Fitting a nanobody to an ASCH domain

How does a binder grip a surface where acidic and basic side chains lie among leucines and tyrosines? It must cover the oily parts without stripping water from polar groups that then find no partner. That is the problem posed by our target, an ASCH domain-containing protein from Photobacterium. Every structure and binding outcome here is computed rather than measured.

The target: MLKMAIIDLLFLSRFEEDILAGKKTITIRDEADSHYEVGSRVNGVIYEESRVFCQLDITGVEPVSIDALNQSHAERENMPLSVLKDVLEEIYPKTRDLYVVSFQLVAK

The starting nanobody: QLQLVESGGGLVQAGGSLRLSCTASGFTSYMGWFRQGPGKEREFVASILAKSGITYYADSVKGRFTISRDNAKNTLYLQMNSLKSEDTAVYYCAALRELFFGSGPSWDYWGKGTRVTVSS

The predicted pose of the binder on its target:
Amino acid sequence: MLKMAIIDLLFLSRFEEDILAGKKTITIRDEADSHYEVGSRVNGVIYEESRVFCQLDITGVEPVSIDALNQSHAERENMPLSVLKDVLEEIYPKTRDLYVVSFQLVAK
Amino acid sequence: QLQLVESGGGLVQAGGSLRLSCTASGFTSYMGWFRQGPGKEREFVASILAKSGITYYADSVKGRFTISRDNAKNTLYLQMNSLKSEDTAVYYCAALRELFFGSGPSWDYWGKGTRVTVSS
């Protein structure tokens, strides 16, 4: 029986520490990078090095406008709300329609 | 057409310091440094987001190298301290106009490189 390949979820390397510490439990993506299946397990991968650093269980995928982001999102991203919006506008300059991908770090 | 021009390479003794520069001909959202040592594959060194200033470093250079950017000059810097012989390489500036996670990393623009030689 052919096993399904594990899907990679890419993160800028800056966020590795926060994810491993359980301080970052969501990532916010555009539509093209929002097709994660709730209940699936994915690899957490460092974007710049293409290095797997953890596994994550996907617990939710919910649409959000960048303009509707609030303090709950900021806390789960482990950054101030204004910084979060600035980072998202820098990463996704062509859309305001984003998705909150929620996850739980898989214990080793 | 975005162009990247590196400078600042040279010969330096182990334990010494060197600062590399890379001037971009236009706006870039994400820039980084890569290097290729003799007989080795090109490897990531450090990167920085233009607006937020988020940085990342390869483990081999953490604590010794500092990446920074002057947005007014479209210039990327790499301060290299406590240099070791294994840091000998051609250092390349690389850039993305826009960062896209969905298709994986794709560094679209590269400089010609600047050579750093660390002697004992």
């Amino acid at each position: 029986m052919l096993k399904m390949a594990i899907i990679d979820l890419l993160f800028l390397s800056r966020f590795e520490e926060d994810i491993l510490a359980g301080k970052k439990t969501i990532t916010i993506r555009d539509e093209a990078d929002s097709h994660y299946e709730v209940g699936s397990r994915v690899n957490g991968v460092i974007y710049e090095e293409s290095r797997v650093f953890c596994q994550l269980d996907i617990t939710g995928v919910e649409p959000v406008s960048i303009d509707a982001l609030n303090q709950s999102h900021a806390e789960r991203e482990n950054m101030p709300l204004s910084v979060l919006k600035d980072v998202l506008e820098e990463i996704y300059p062509k859309t305001r329609d984003l998705y909150v991908v929620s996850f739980q770090l898989v214990a080793k | 057409q975005l162009q990247l021009v590196e400078s600042g390479g040279g010969l330096v003794q182990a334990g010494g310091s060197l600062r590399l520069s890379c001037t971009a001909s236009g706006f870039t959202s994400y820039m980084g440094w890569f290097r290729q040592g003799p007989g080795k594959e090109r490897e990531f060194v450090a990167s920085i987001l233009a607006k937020s200033g988020i940085t990342y470093y390869a483990d081999s250079v953490k604590g010794r190298f500092t990446i920074s950017r002057d947005n007014a000059k479209n210039t990327l810097y790499l301060q290299m301290n406590s240099l070791k012989s294994e840091d000998t390489a051609v250092y390349y500036c690389a850039a993305l106009r826009e960062l896209f996670f969905g298709s994986g990393p794709s560094w679209d623009y590269w400089g010609k490189g600047t050579r750093v030689t660390v002697s004992s």

Numbering runs sequentially along each chain, without an antibody scheme. Substitutions are always in the binder, and each design is compared with the baseline, the best so far. Only improvements are carried forward.

We begin with Ile54 to Leu, where isoleucine rests against the target's Arg14 and Val87. Given this substitution, the binder is predicted to bind better, so it becomes the baseline. Leucine keeps the Arg14 contact, and the neighboring binder residue Thr55 gains a backbone hydrogen bond to that arginine. Perhaps moving the side chain's branch lets the backbone settle.

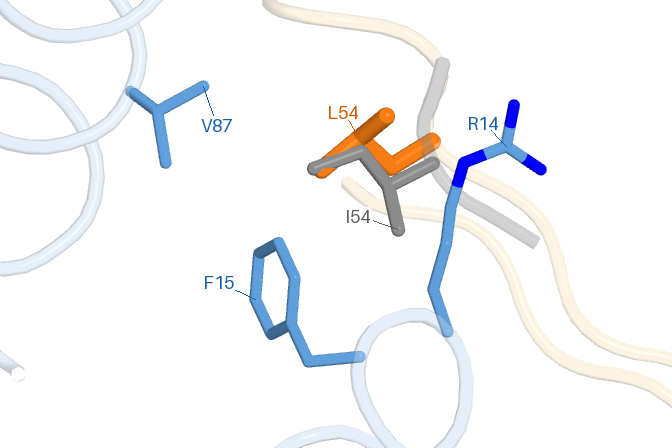
Ile54 to Leu, with the old side chain gray, the new one orange, and target Arg14, Phe15 and Val87 blue. Throughout, dashed lines are the polar contacts of just the one model drawn; only those that persist from model to model count as bonds in the text.

Next come Tyr30 to Ala and Phe101 to Leu. Both rings touch the target's Leu12 and Tyr47, and the tyrosine hydrogen-bonds to its Glu48. Following these substitutions, the complex is predicted to be far less stable. No reliable binding geometry emerges, and either change could be responsible.

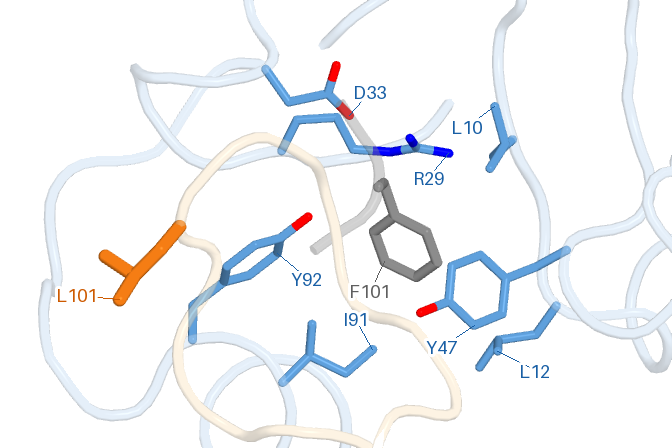
Phe101 to Leu, overlaid on the earlier pose near target Leu10, Leu12 and Tyr47.

Now take Tyr30 to Arg, replacing the same ring beside the target's Leu12, Tyr47 and Glu48. This variant shows greatly reduced predicted binding and cannot be placed with confidence. Arginine might seem a natural partner for glutamate, but charge apparently cannot replace the ring's fit.

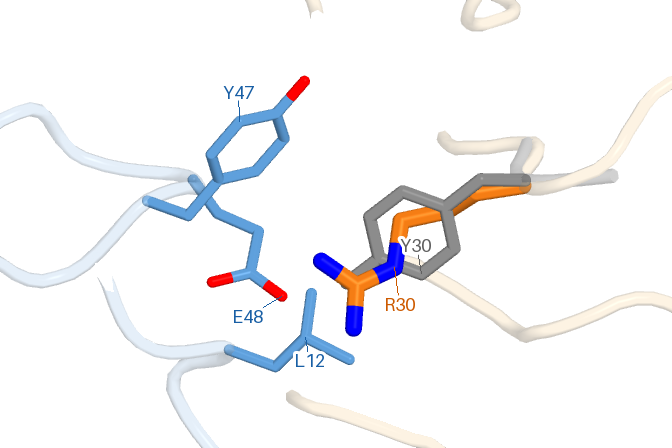
Tyr30 to Arg, overlaid on the earlier pose near target Leu12, Tyr47 and Glu48.

Ser106 to Tyr enlarges a residue that only grazes the target's Tyr47. With this change, the complex is expected to form about as readily. Tyrosine makes the same glancing contact, suggesting a peripheral position.

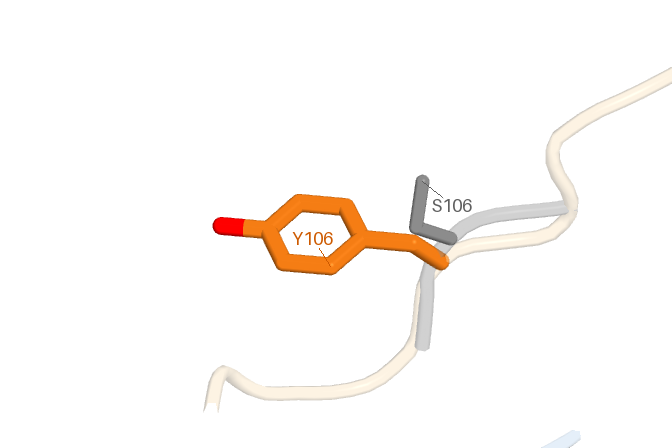
Ser106 to Tyr, with no target residue close enough to draw.

Leu54 to Tyr and Leu96 to Gly alter contacts with the target's Arg14 and Tyr47, respectively. In this event, predicted affinity falls sharply, and the pose becomes uncertain. Crowding at 54 and lost packing at 96 are both plausible causes.

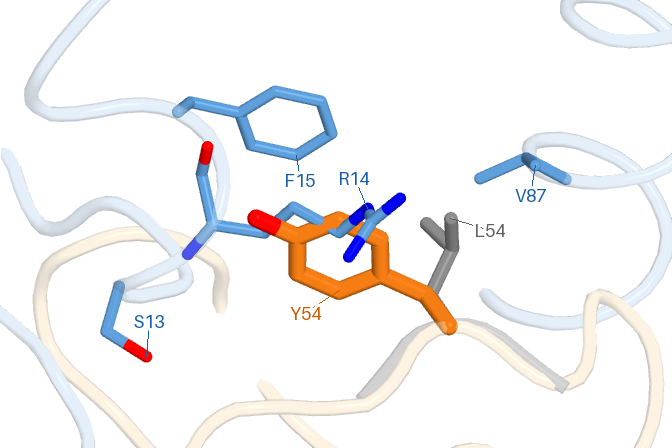
Leu54 to Tyr, overlaid on the earlier pose near target Ser13, Arg14, Phe15 and Val87.

Consider Leu54 to Glu, Tyr56 to Leu, Leu96 to Lys and Phe101 to Asp. The original residues cover target positions including Leu12, Ser13, Arg14 and Tyr47. This variant is predicted to bind far worse, with no dependable pose. Burying new charges is probably costly, though we cannot single out one substitution.

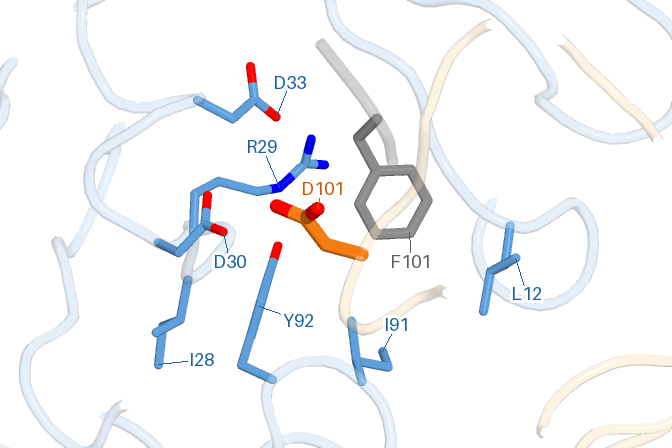
Phe101 to Asp, overlaid on the earlier pose near target Leu12, Arg29, Asp33 and Ile91.

What about Phe101 to Leu alone? The ring touches the target's Leu10, Leu12, Arg29, Tyr47 and Ile91. Given leucine, the binder is expected to bind about the same. Leucine retains Leu12, Arg29 and Tyr47, while the binder's Phe100 picks up the target's Ala32. This points to Tyr30 to Ala as the likelier problem in the earlier pair.

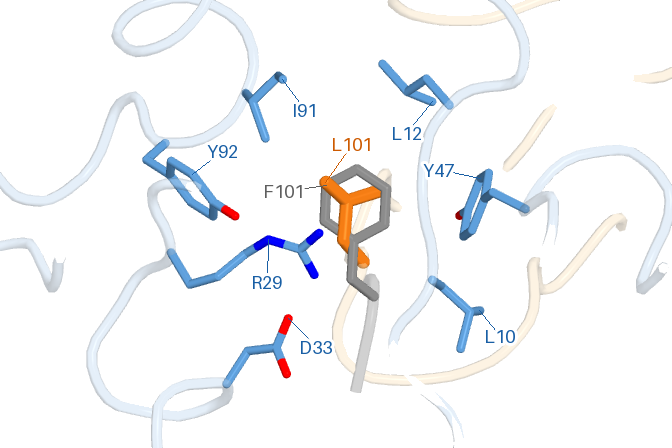
Phe101 to Leu among target Leu10, Leu12, Arg29, Tyr47 and Ile91.

We turn to Ser29 to Arg with Leu99 to Ile. The serine brushes the target's Glu90, and the leucine meets its Tyr47 and Ile91. Following both substitutions, the modelled complex is more stable, and this is our new baseline. Arginine lies against Glu90 and hydrogen-bonds to its backbone, while isoleucine keeps only Tyr47. The new bond may help, but neither change is isolated.

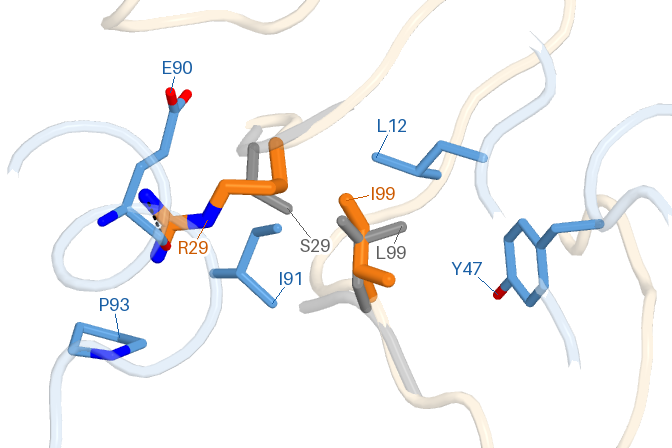
Leu99 to Ile and Ser29 to Arg near target Tyr47, Glu90 and Ile91.

Arg29 to Tyr and Ser52 to Lys replace binder residues that both hydrogen-bond to the target's Glu90. The variant shows much weaker predicted binding and no trustworthy pose. Either replacement may disrupt the close fit around that glutamate.

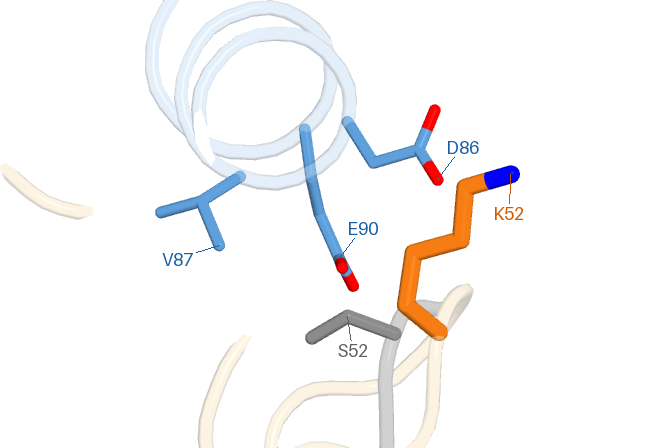
Ser52 to Lys near target Asp86, Val87 and Glu90.

Next are Leu49 to Tyr and Phe100 to Val. The leucine leans on the target's Glu90, while the phenylalanine scarcely reaches its Tyr47. With these changes, the complex is expected to form far less readily. Tyrosine may crowd Glu90, but the placement is too uncertain to tell.

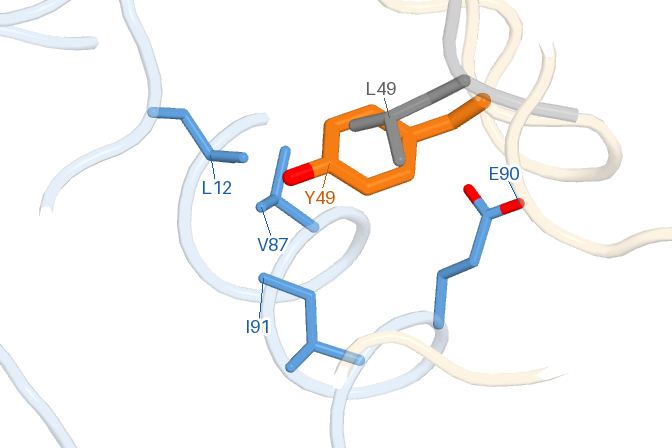
Leu49 to Tyr near target Leu12, Val87, Glu90 and Ile91.

Tyr56 to Ser removes a ring lying against the target's Ser13 and Arg14. Here, predicted affinity rises greatly, and serine joins the baseline. It keeps both contacts and hydrogen-bonds to the backbone of Arg14, while the binder's Phe44 now reaches Ser13. The smaller side chain seems to allow a closer approach.

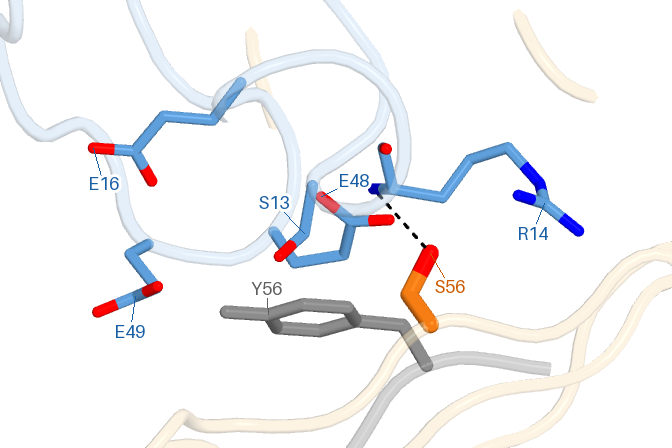
Tyr56 to Ser near target Ser13, Arg14 and Glu48.

Now we pair Arg29 to Gln with Ser56 to Tyr, replacing residues bonded to the target backbone at Glu90 and Arg14. This variant is predicted to bind far worse. Glutamine preserves its bond and tyrosine does not, which casts suspicion on position 56. The binder's Phe44 and Phe101 also lose the target's Ser13 and Ile91, respectively.

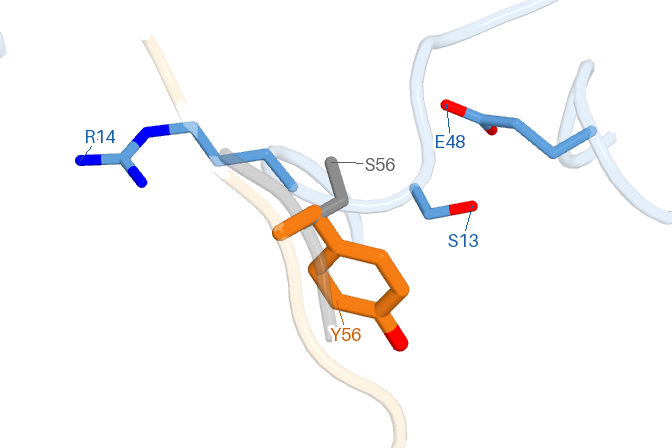
Ser56 to Tyr near target Ser13, Arg14 and Glu48.

Take Arg29 to Gln alone, where the binder's arginine both touches and bonds to the target's Glu90. Given glutamine, the binder is predicted to bind much as before. The backbone bond survives, so the charge seems dispensable, as does the lost contact between binder Phe101 and target Ile91. The baseline keeps arginine.

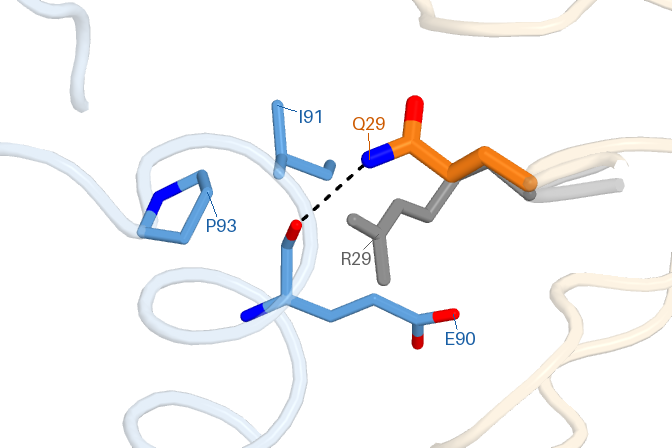
Arg29 to Gln near target Glu90, Ile91 and Pro93.

Another design combines Ser52 to Gly, Ser56 to Lys, Gly102 to Pro and Ser106 to Thr. The first two originals hydrogen-bond to the target's Glu90 and Arg14, and the others skim its Asp33 and Tyr47. Afterward, the computed complex is far less stable. Proline meets the target's Ala32 and Asp33, but the side-chain hydrogen bonds from 52 and 56 disappear, along with binder Thr55's backbone bond and some Phe44 packing. Those losses probably outweigh the gain.

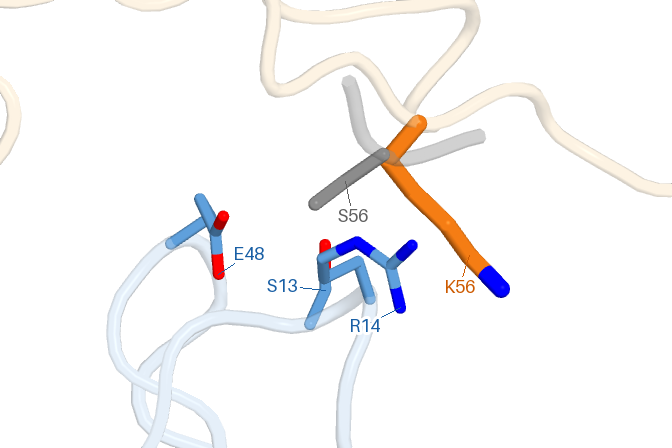
Ser56 to Lys near target Ser13, Arg14 and Glu48.

Leu54 to Met changes a residue now touching the target's Arg14 and Val87. The variant shows essentially unchanged predicted binding. Methionine also reaches the target's Phe15, while binder Phe101 loses target Ile91. Either nonpolar chain appears to suit this spot.

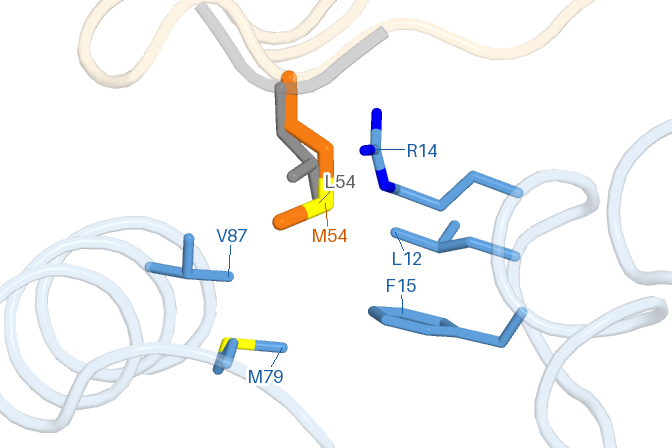
Leu54 to Met near target Arg14, Phe15 and Val87.

Ser56 to Tyr and Ser106 to Glu replace one serine bonded to the target's Arg14 and another grazing its Tyr47. With both changes, the complex is expected to form much less readily. Glutamate finds no steady partner, and tyrosine again lacks the backbone bond, with the same losses at binder Phe44 and Phe101. The repetition implicates position 56.

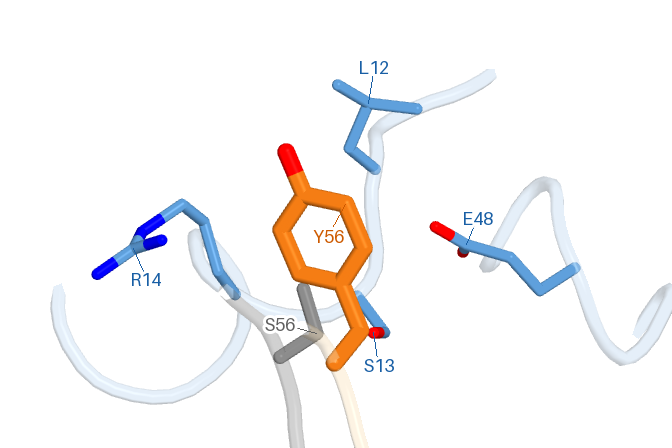
Ser56 to Tyr near target Leu12, Ser13, Arg14 and Glu48.

Now consider Ala50 to Val, Leu54 to Tyr, Ser56 to Asp and Leu96 to Asp. The originals contact the target's Glu90, Val87, Ser13, Arg14 and Tyr47. In this event, predicted affinity drops steeply. With no credible pose, contacts cannot tell us why.

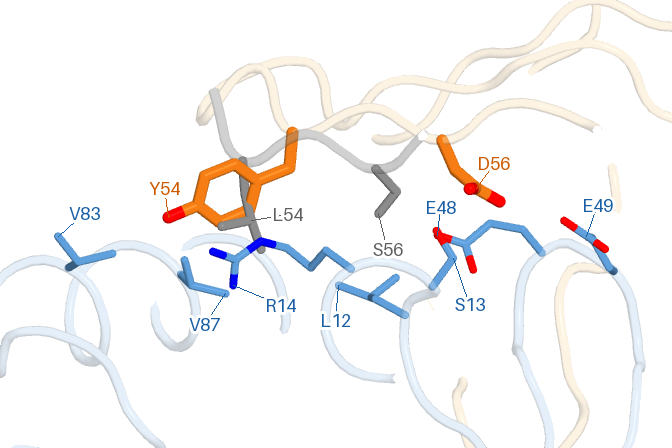
Ser56 to Asp and Leu54 to Tyr near target Ser13, Arg14, Glu48 and Val87.

We come to Arg29 to Gln, Ser52 to Thr, Gly102 to Ser and Ser106 to Gly. The first two originals bond to the target's Glu90, and the others brush its Asp33 and Tyr47. This variant is predicted to bind better, and all four substitutions are kept. Threonine retains the Glu90 bonds while nestling against the target's Asp86, Val87 and Glu90, and the new serine meets its Ala32 and Asp33. Glutamine keeps its backbone bond, and glycine remains marginal. The added packing may explain the gain, but we cannot divide the credit.

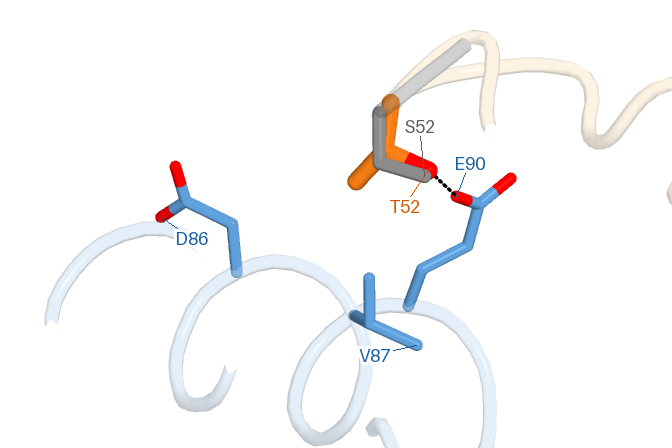
Ser52 to Thr near target Asp86, Val87 and Glu90.

That design is the best overall, predicted to bind far better than the start: QLQLVESGGGLVQAGGSLRLSCTASGFTQYMGWFRQGPGKEREFVASILAKTGLTSYADSVKGRFTISRDNAKNTLYLQMNSLKSEDTAVYYCAALREIFFSSGPGWDYWGKGTRVTVSS

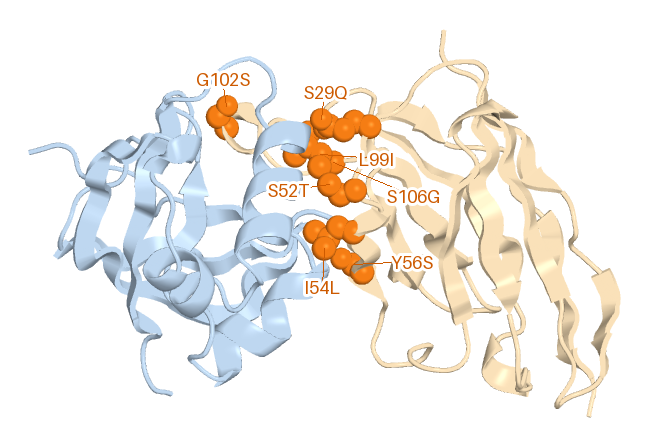
The final complex, with the target pale blue, the binder pale orange, and side chains that differ from the start as orange spheres.

So what does this target want? Around its Glu90, the predictions favor hydrogen bonds from the binder's backbone at 50 to 52, a small hydroxyl side chain at 52, and glutamine or arginine at 29, with Leu49 alongside. At the target's Ser13 and Arg14, they favor serine at binder position 56 and leucine or methionine at 54.

Across the target's Leu12, Tyr47 and Glu48, they favor the binder's Tyr30, supported by nonpolar side chains at 96, 99 and 101. They argue most directly against arginine at 30 and tyrosine at 56. More tentatively, since those changes come in groups, they discourage large rings at 49 and 54, lysine at 52 or 56, and charges in the nonpolar patch.